Side-chain substitutions in a nanobody against a putative quinol monooxygenase

The nanobody covered a largely helical surface, together with nearby strands, on a putative quinol monooxygenase from Actinomycetota. All structures and binding effects described here were computed, and none was measured.

Target sequence: MTFICSARWTTTPDARDRVLDALMSLAAASRQEPGNLAYVVHVSDEDPGVLQIFENYVDEAAFDAHVASEHFQRWAVREAIPLLVTRERAFSRSVDAV

Starting nanobody: QVQLVESGGGLVQAGGSLRLSCAASGSGLSSRGIGWYRQAPGKQRELVAAILTNGSTKYADSVKGRFTLSRDNAKNTVYLQMNSLKPEDTAVYYCNVLNQLDYWGQGTQVTVSS

Predicted starting complex, target first:
């Protein structure tokens, strides 16, 4: 079983491109983490201001390391999150291999 | 959402020590990743130390060698031992679960006089 985070970042039109830029930097660095198995940024078909992230980690400690990382503090905490209207996360465990 | 209470702050002279506590009610902390954060006036909140679900610890460069995390699972408490305190460590200190929504408590004030 792996540890999955499904994130939903809701932006305003004025902030969307800046948030997406920060998220691209975050994604690139996150994929370099030893415990990251996938980091996929995707956009809602219903609302282009809603950015979604599928994240897969070897275990919960690997996700904790992601949250504690310098790139998460820089790109998520300081740059992107303050610009969001809402931020939602759901955590789950894989049932089968992907 | 886990309810966490920070305590142990106070006024201390430079070079002194304090131990902060992060306590949860119920079953909250025994397998959770916990971060300690601080926010000085006019600055953004920053992560200073984290203890991960597997027990490993991480520290910001500014506090390495001076701050030590520990966990007491029987008491649902995580401690931040702060030694060799400097005036620049003055801030409100907060704890939070690493994989939780970004809600913050009142924190505990640490003031280091020069």
């Amino acid at each position: 079983m792996t540890f999955i985070c499904s994130a939903r970042w809701t932006t305003t039109p004025d902030a969307r491109d800046r948030v997406l830029d920060a998220l691209m930097s975050l994604a690139a660095a996150s994929r370099q983490e030893p415990g990251n198995l996938a980091y996929v940024v995707h956009v809602s078909d219903e609302d282009p201001g809603v950015l979604q992230i599928f994240e897969n980690y070897v275990d919960e400690a690997a996700f904790d390391a992601h949250v504690a990382s310098e790139h998460f503090q820089r790109w998520a905490v300081r740059e992107a999150i303050p610009l969001l209207v809402t931020r939602e996360r759901a955590f789950s465990r894989s049932v089968d291999a992907v | 959402q886990v309810q966490l209470v920070e305590s142990g702050g106070g006024l201390v002279q430079a070079g002194g020590s304090l131990r902060l506590s992060c306590a949860a009610s119920g079953s909250g902390l025994s397998s959770r990743g916990i971060g300690w954060y601080r926010q000085a006036p006019g600055k953004q909140r920053e992560l200073v130390a984290a203890i991960l679900t597997n027990g490993s610890t991480k520290y910001a460069d500014s506090v390495k060698g001076r701050f030590t995390l520990s966990r007491d699972n029987a008491k649902n408490t995580v401690y931040l031992q702060m030694n060799s305190l400097k005036p620049e460590d003055t801030a409100v200190y907060y704890c939070n679960v690493l994989n939780q929504l970004d809600y913050w408590g009142q924190g505990t004030q640490v003031t280091v006089s020069s």

Residues are numbered sequentially along each chain, without an antibody scheme. At the start, the binder's CDR2 lay along the target helix bearing E60, A61, D64 and A65, while CDR3 reached from that helix to target strand residues R89 and F91. Each variant was compared with the parent sequence, meaning the best design up to that point.

1. The L98N and Q100R variant was predicted to be far less able to bind. In the parent's CDR3, L98 rested against target D64 and V67, and the backbone of Q100 hydrogen-bonded to target R89. The variant could not be placed reliably. Asparagine may have suited the valine poorly, and the added arginine may have been repelled by target R89.

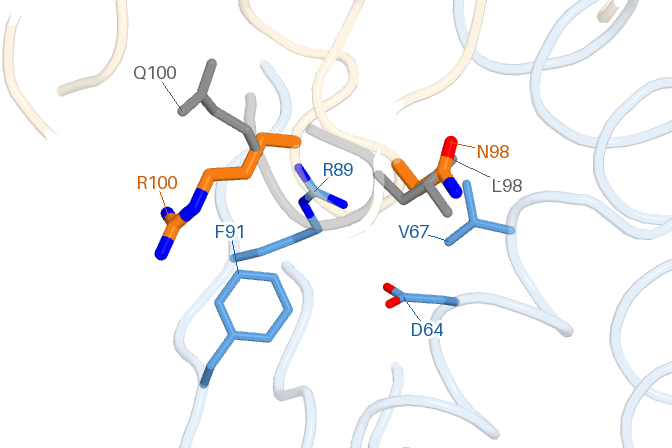
L98N and Q100R are shown with target D64, V67, R89 and F91, with old side chains in gray, new ones in orange and target residues in blue. Each close-up shows one of several predicted models, with close polar atoms joined by dashes; the text counts only contacts that most of the models share.

2. Making A50H in CDR2 and N99F in CDR3 sharply lowered predicted binding. A50 had only grazed target A68, while N99 hydrogen-bonded to target E60 and lay against F63 and F91. No dependable model of the complex emerged, so crowding by either new ring was only a possibility.

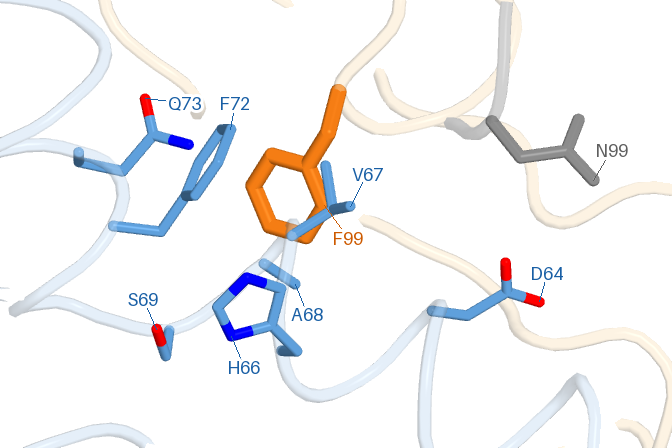
N99F, laid onto the parent's pose, is shown with target D64, V67, A68 and F72.

3. For the binder carrying L52F and N99S, computed association was favored over the parent. In CDR2, F52 kept leucine's contacts with target D64 and A65 and also reached A68, plausibly because a broad ring covers small alanines well. S99 gave up the hydrogen bond to target E60 but stayed against F63 and F91, and binder D102 gained a salt bridge to target R89. Both substitutions entered the parent sequence.

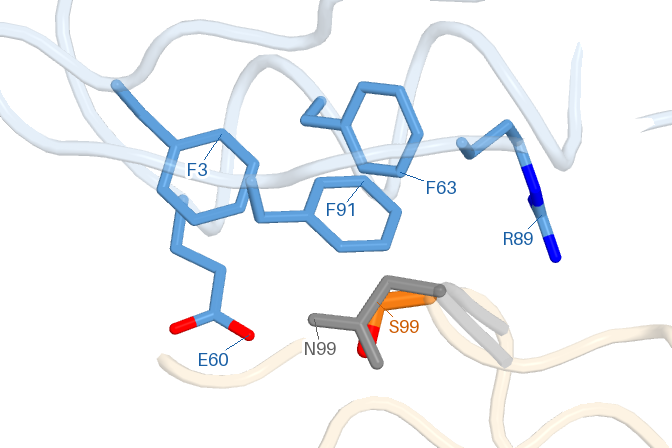
N99S is shown with target E60, F63, R89 and F91.

4. With R32K and F52D, the modelled complex seemed far more loosely bound. R32, in CDR1, had only brushed target E60, whereas F52 covered target D64, A65 and A68. The variant's position was uncertain, but replacing a nonpolar ring with a negative charge beside target D64 seemed the likelier problem.

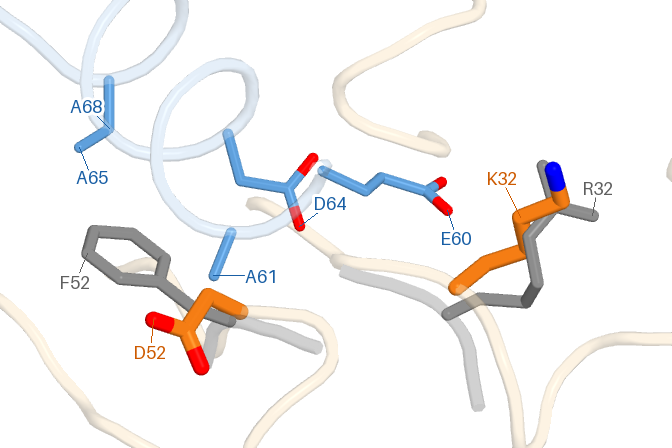
F52D and R32K are shown with target E60, A61, D64, A65 and A68.

5. The T53S and L101W variant was predicted to be better able to bind. In CDR2, S53 did what threonine had done, touching target E60 and hydrogen-bonding to the target's A61 backbone and D64. In CDR3, W101 extended leucine's contact with target V67 to V77, although binder L47 lost touch with target Q73. The wider nonpolar coverage may have explained the gain, though neither substitution was tested alone. Both were carried forward.

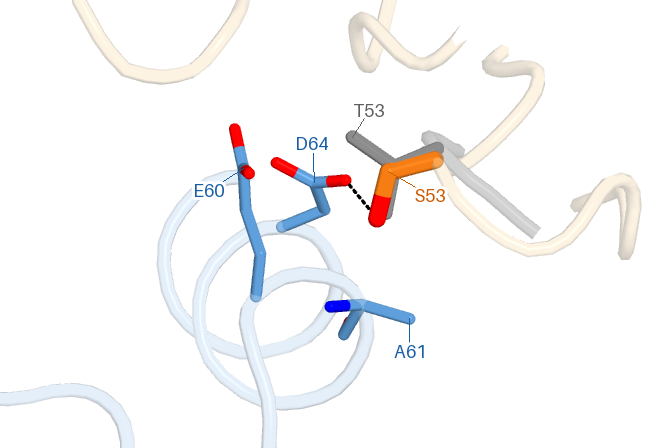
T53S is shown with target E60, A61 and D64.

6. Introducing R32A and F52L lowered predicted binding. In the current parent, R32 formed a salt bridge with target E60, which alanine could not maintain. F52 had spanned target A61, D64, A65 and A68, but leucine reached only D64 and A65. New contacts from binder W101 to target F72 and R87 apparently did not compensate.

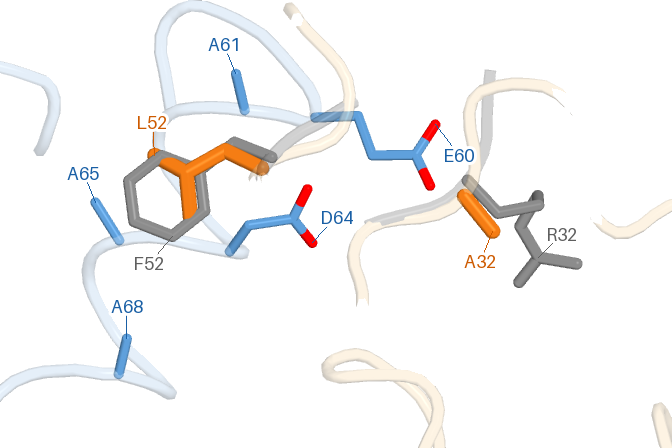
F52L and R32A are shown with target E60, A61, D64, A65 and A68.

7. With F52I and K58R, both in CDR2, computed association was strongly disfavored relative to the parent. I52 retained target A61 and D64 but left A65 and A68. K58 had hydrogen-bonded to the backbone of target A68, whereas arginine merely skimmed that region, so preserving the charge did not preserve the interaction. Binder S53 also lost contact with target E60.

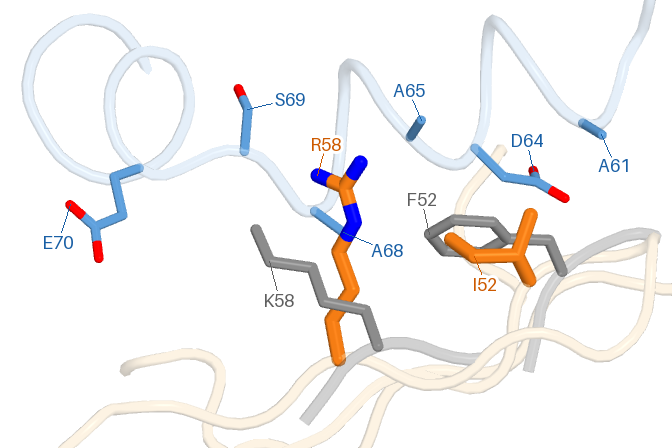
F52I and K58R are shown with target A61, D64, A65, A68 and S69.

8. With F52L and W101L, the modelled complex seemed more loosely bound. L52 again missed target A61 and A68, and L101 left target V67 and V77, only grazing R89. Binder K58 lost its hydrogen bond, although L47 regained target Q73. The leucines probably covered too little of the surface the rings had occupied.

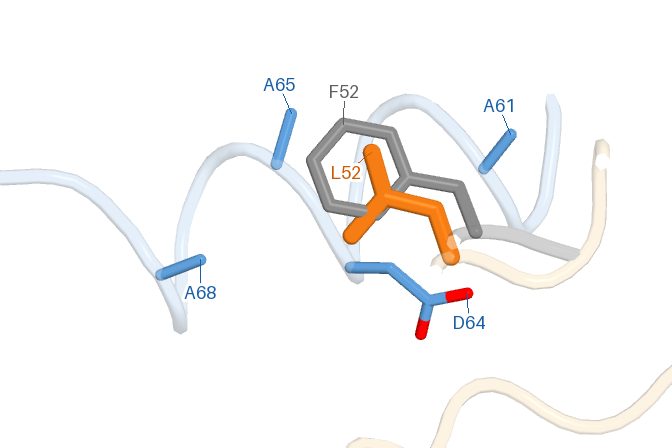
F52L is shown with target A61, D64, A65 and A68.

9. The S53K and L98Y variant was predicted to be much less able to bind, and it had no reliable placement. Both original residues touched target D64, S53 through hydrogen bonds and L98 through packing. Lysine might appear to suit this acidic area, but its length, or tyrosine's bulk, may have prevented a close approach.

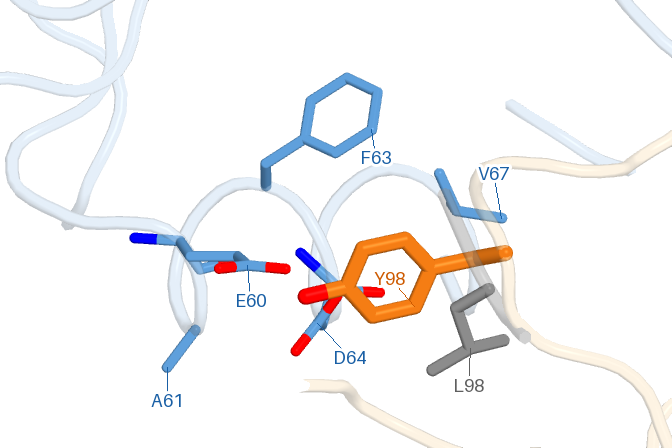
L98Y, laid onto the parent's pose, is shown with target F63, D64 and V67.

10. Making G33H in CDR1 and D102E in CDR3 greatly reduced predicted binding. G33 had lain at the edge of target D64, and D102 formed salt bridges with target R87 and R89. The resulting model was too uncertain to show whether histidine lacked room or the longer glutamate misplaced its charge.

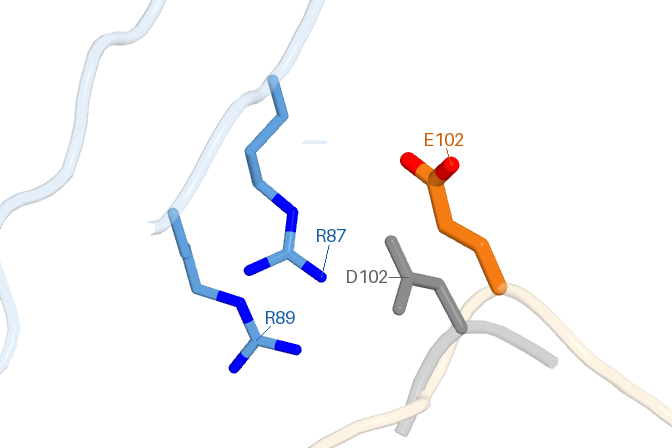
D102E, laid onto the parent's pose, is shown with target R87 and R89.

11. For the binder carrying F52H and W101I, computed association fell far below the parent's, and no trustworthy arrangement was found. Histidine is smaller and more polar than the phenylalanine that covered the target's alanines, and isoleucine offers less surface to target V67 and V77 than tryptophan. Either could have been responsible.

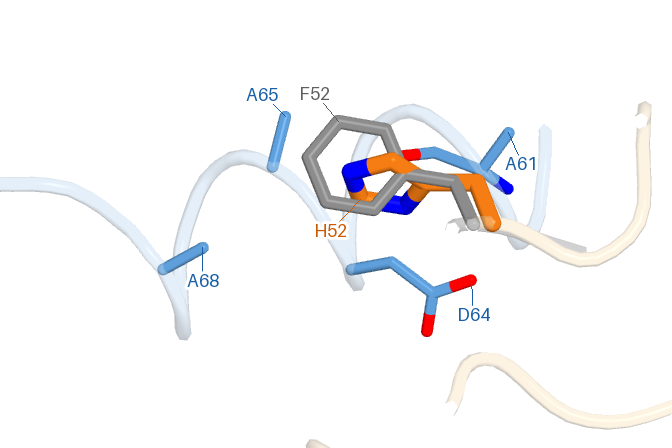
F52H, laid onto the parent's pose, is shown with target A61, D64, A65 and A68.

12. With S31N and S99T, the modelled complex seemed more tightly bound. In CDR1, S31 had scarcely met target E60, and asparagine made no lasting contact. T99 kept serine's contacts with target F63 and F91 and its backbone hydrogen bond to R89, while also reaching E60. Its extra methyl group may have improved the fit, although S31N could have contributed indirectly. Both joined the parent sequence.

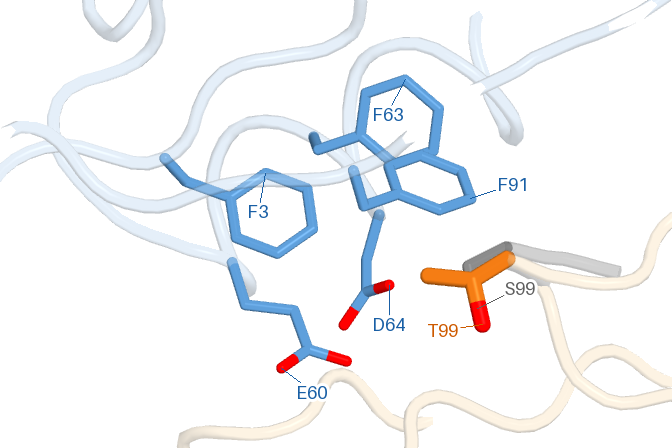
S99T is shown with target E60, F63, D64 and F91.

13. The L98I and T99D variant was expected to be far less able to bind. I98 touched target D64 and V67 as leucine had. D99 gained a salt bridge to target R89 and a backbone hydrogen bond to R87, but left E60 and F91. Binder W101 also lost target V67, and D102 lost its bridge to target R87. The new charge pairing seemed to come at the expense of the surrounding fit.

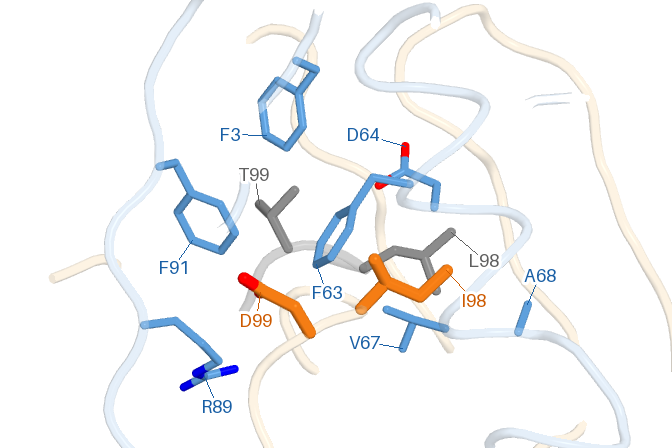
T99D and L98I are shown with target F63, D64, V67, R89 and F91.

14. Combining L98I with W101L sent predicted binding steeply down. In this parent, L98 and W101 both touched target V67, with tryptophan also covering target F72 and V77. The variant could not be positioned with confidence. Changing the shape of one side chain while shrinking the other may have undone their shared nonpolar contact.

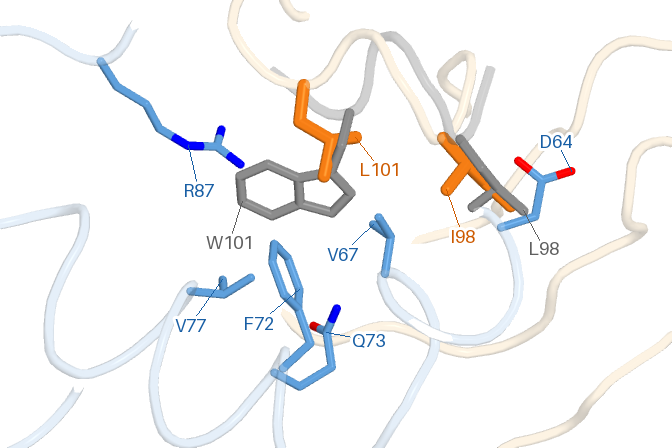
W101L and L98I are shown with target D64, V67, F72 and V77.

15. With N54D and K58P in CDR2, computed association was heavily disfavored. D54 still rested on target A61, as asparagine had, but brought a negative charge toward the acidic helix. Proline, which has no hydrogen-bond donor, lost lysine's bond to the backbone of target A68 and might also have distorted the binder's backbone.

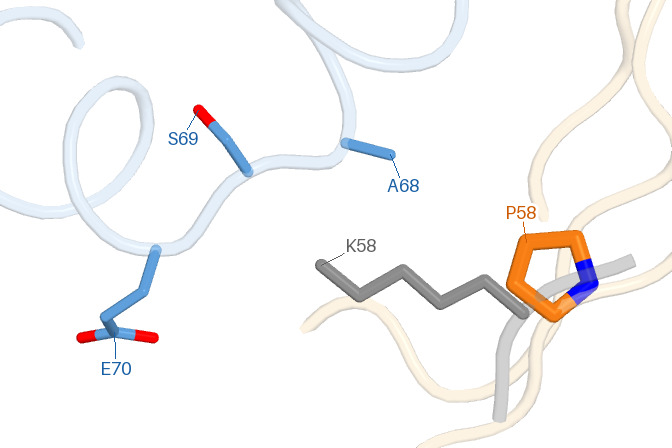
K58P is shown with target A68, S69 and E70.

16. With F52Y and T99W, the modelled complex seemed much more loosely bound. Y52 matched phenylalanine's contacts. W99 kept target F63, F91 and R89 and hydrogen-bonded to E60, so the local contacts did not explain the drop. Elsewhere, binder Q44 lost a hydrogen bond to target R78 and D102 lost its bridge to target R89, suggesting that the added bulk had shifted the binder.

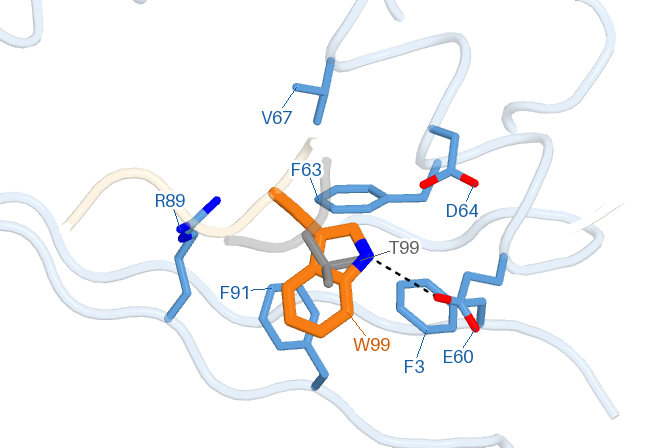
T99W is shown with target E60, F63, R89 and F91.

17. The G33K and S53K variant was predicted to be far less able to bind, and its placement was unreliable. Long lysines replaced a glycine bordering target D64 and a serine hydrogen-bonded to it. As in variant 9, charge complementarity may have mattered less than available room.

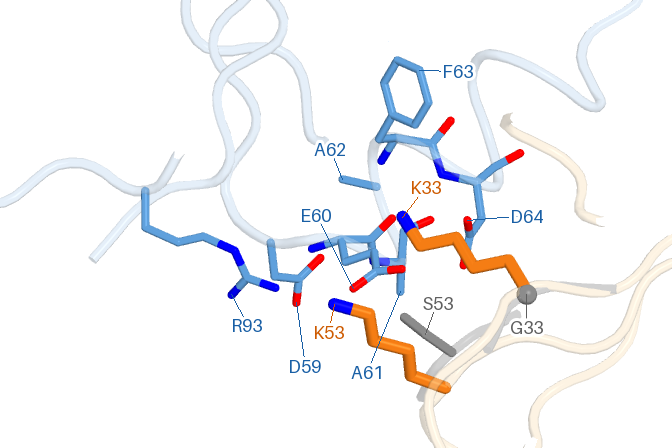
S53K and G33K, laid onto the parent's pose, are shown with target E60, A61 and D64.

The best design overall was variant 12, which differed from the start by S31N, L52F, T53S, N99T and L101W. It was predicted to bind far better than the starting nanobody, with a confidently modelled interface.

Final nanobody: QVQLVESGGGLVQAGGSLRLSCAASGSGLSNRGIGWYRQAPGKQRELVAAIFSNGSTKYADSVKGRFTLSRDNAKNTVYLQMNSLKPEDTAVYYCNVLTQWDYWGQGTQVTVSS

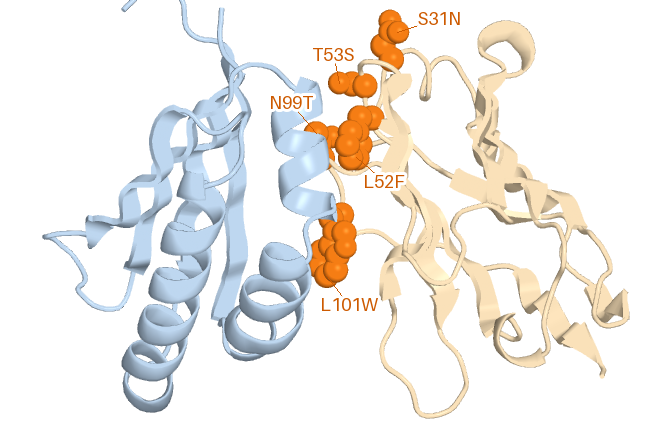
The final complex is shown with the target in pale blue, the binder in pale orange and the side chains that differ from the start as orange spheres.

Because substitutions came in pairs, the preferences at single positions remained inferences. Along the target helix, the predictions favored phenylalanine at binder position 52 over D64, A65 and A68, a small hydroxyl side chain at 53 to hydrogen-bond with D64 and the A61 backbone, and lysine at 58 to reach the A68 backbone. In CDR3, they favored leucine at 98 against target V67, a compact, uncharged threonine at 99 against target F63 and F91, tryptophan at 101 across target V67, F72 and V77, and aspartate at 102 paired with target R87 and R89. Framework residues Q44 and L47 completed the interface at target R78 and A68.

The predictions disfavored variants with smaller side chains at binder positions 52 and 101, bulky ones at 33, 53 and 99, or new acidic ones at 52, 54 and 99. On this surface they favored close fit and preserved hydrogen bonds over simply adding an opposite charge.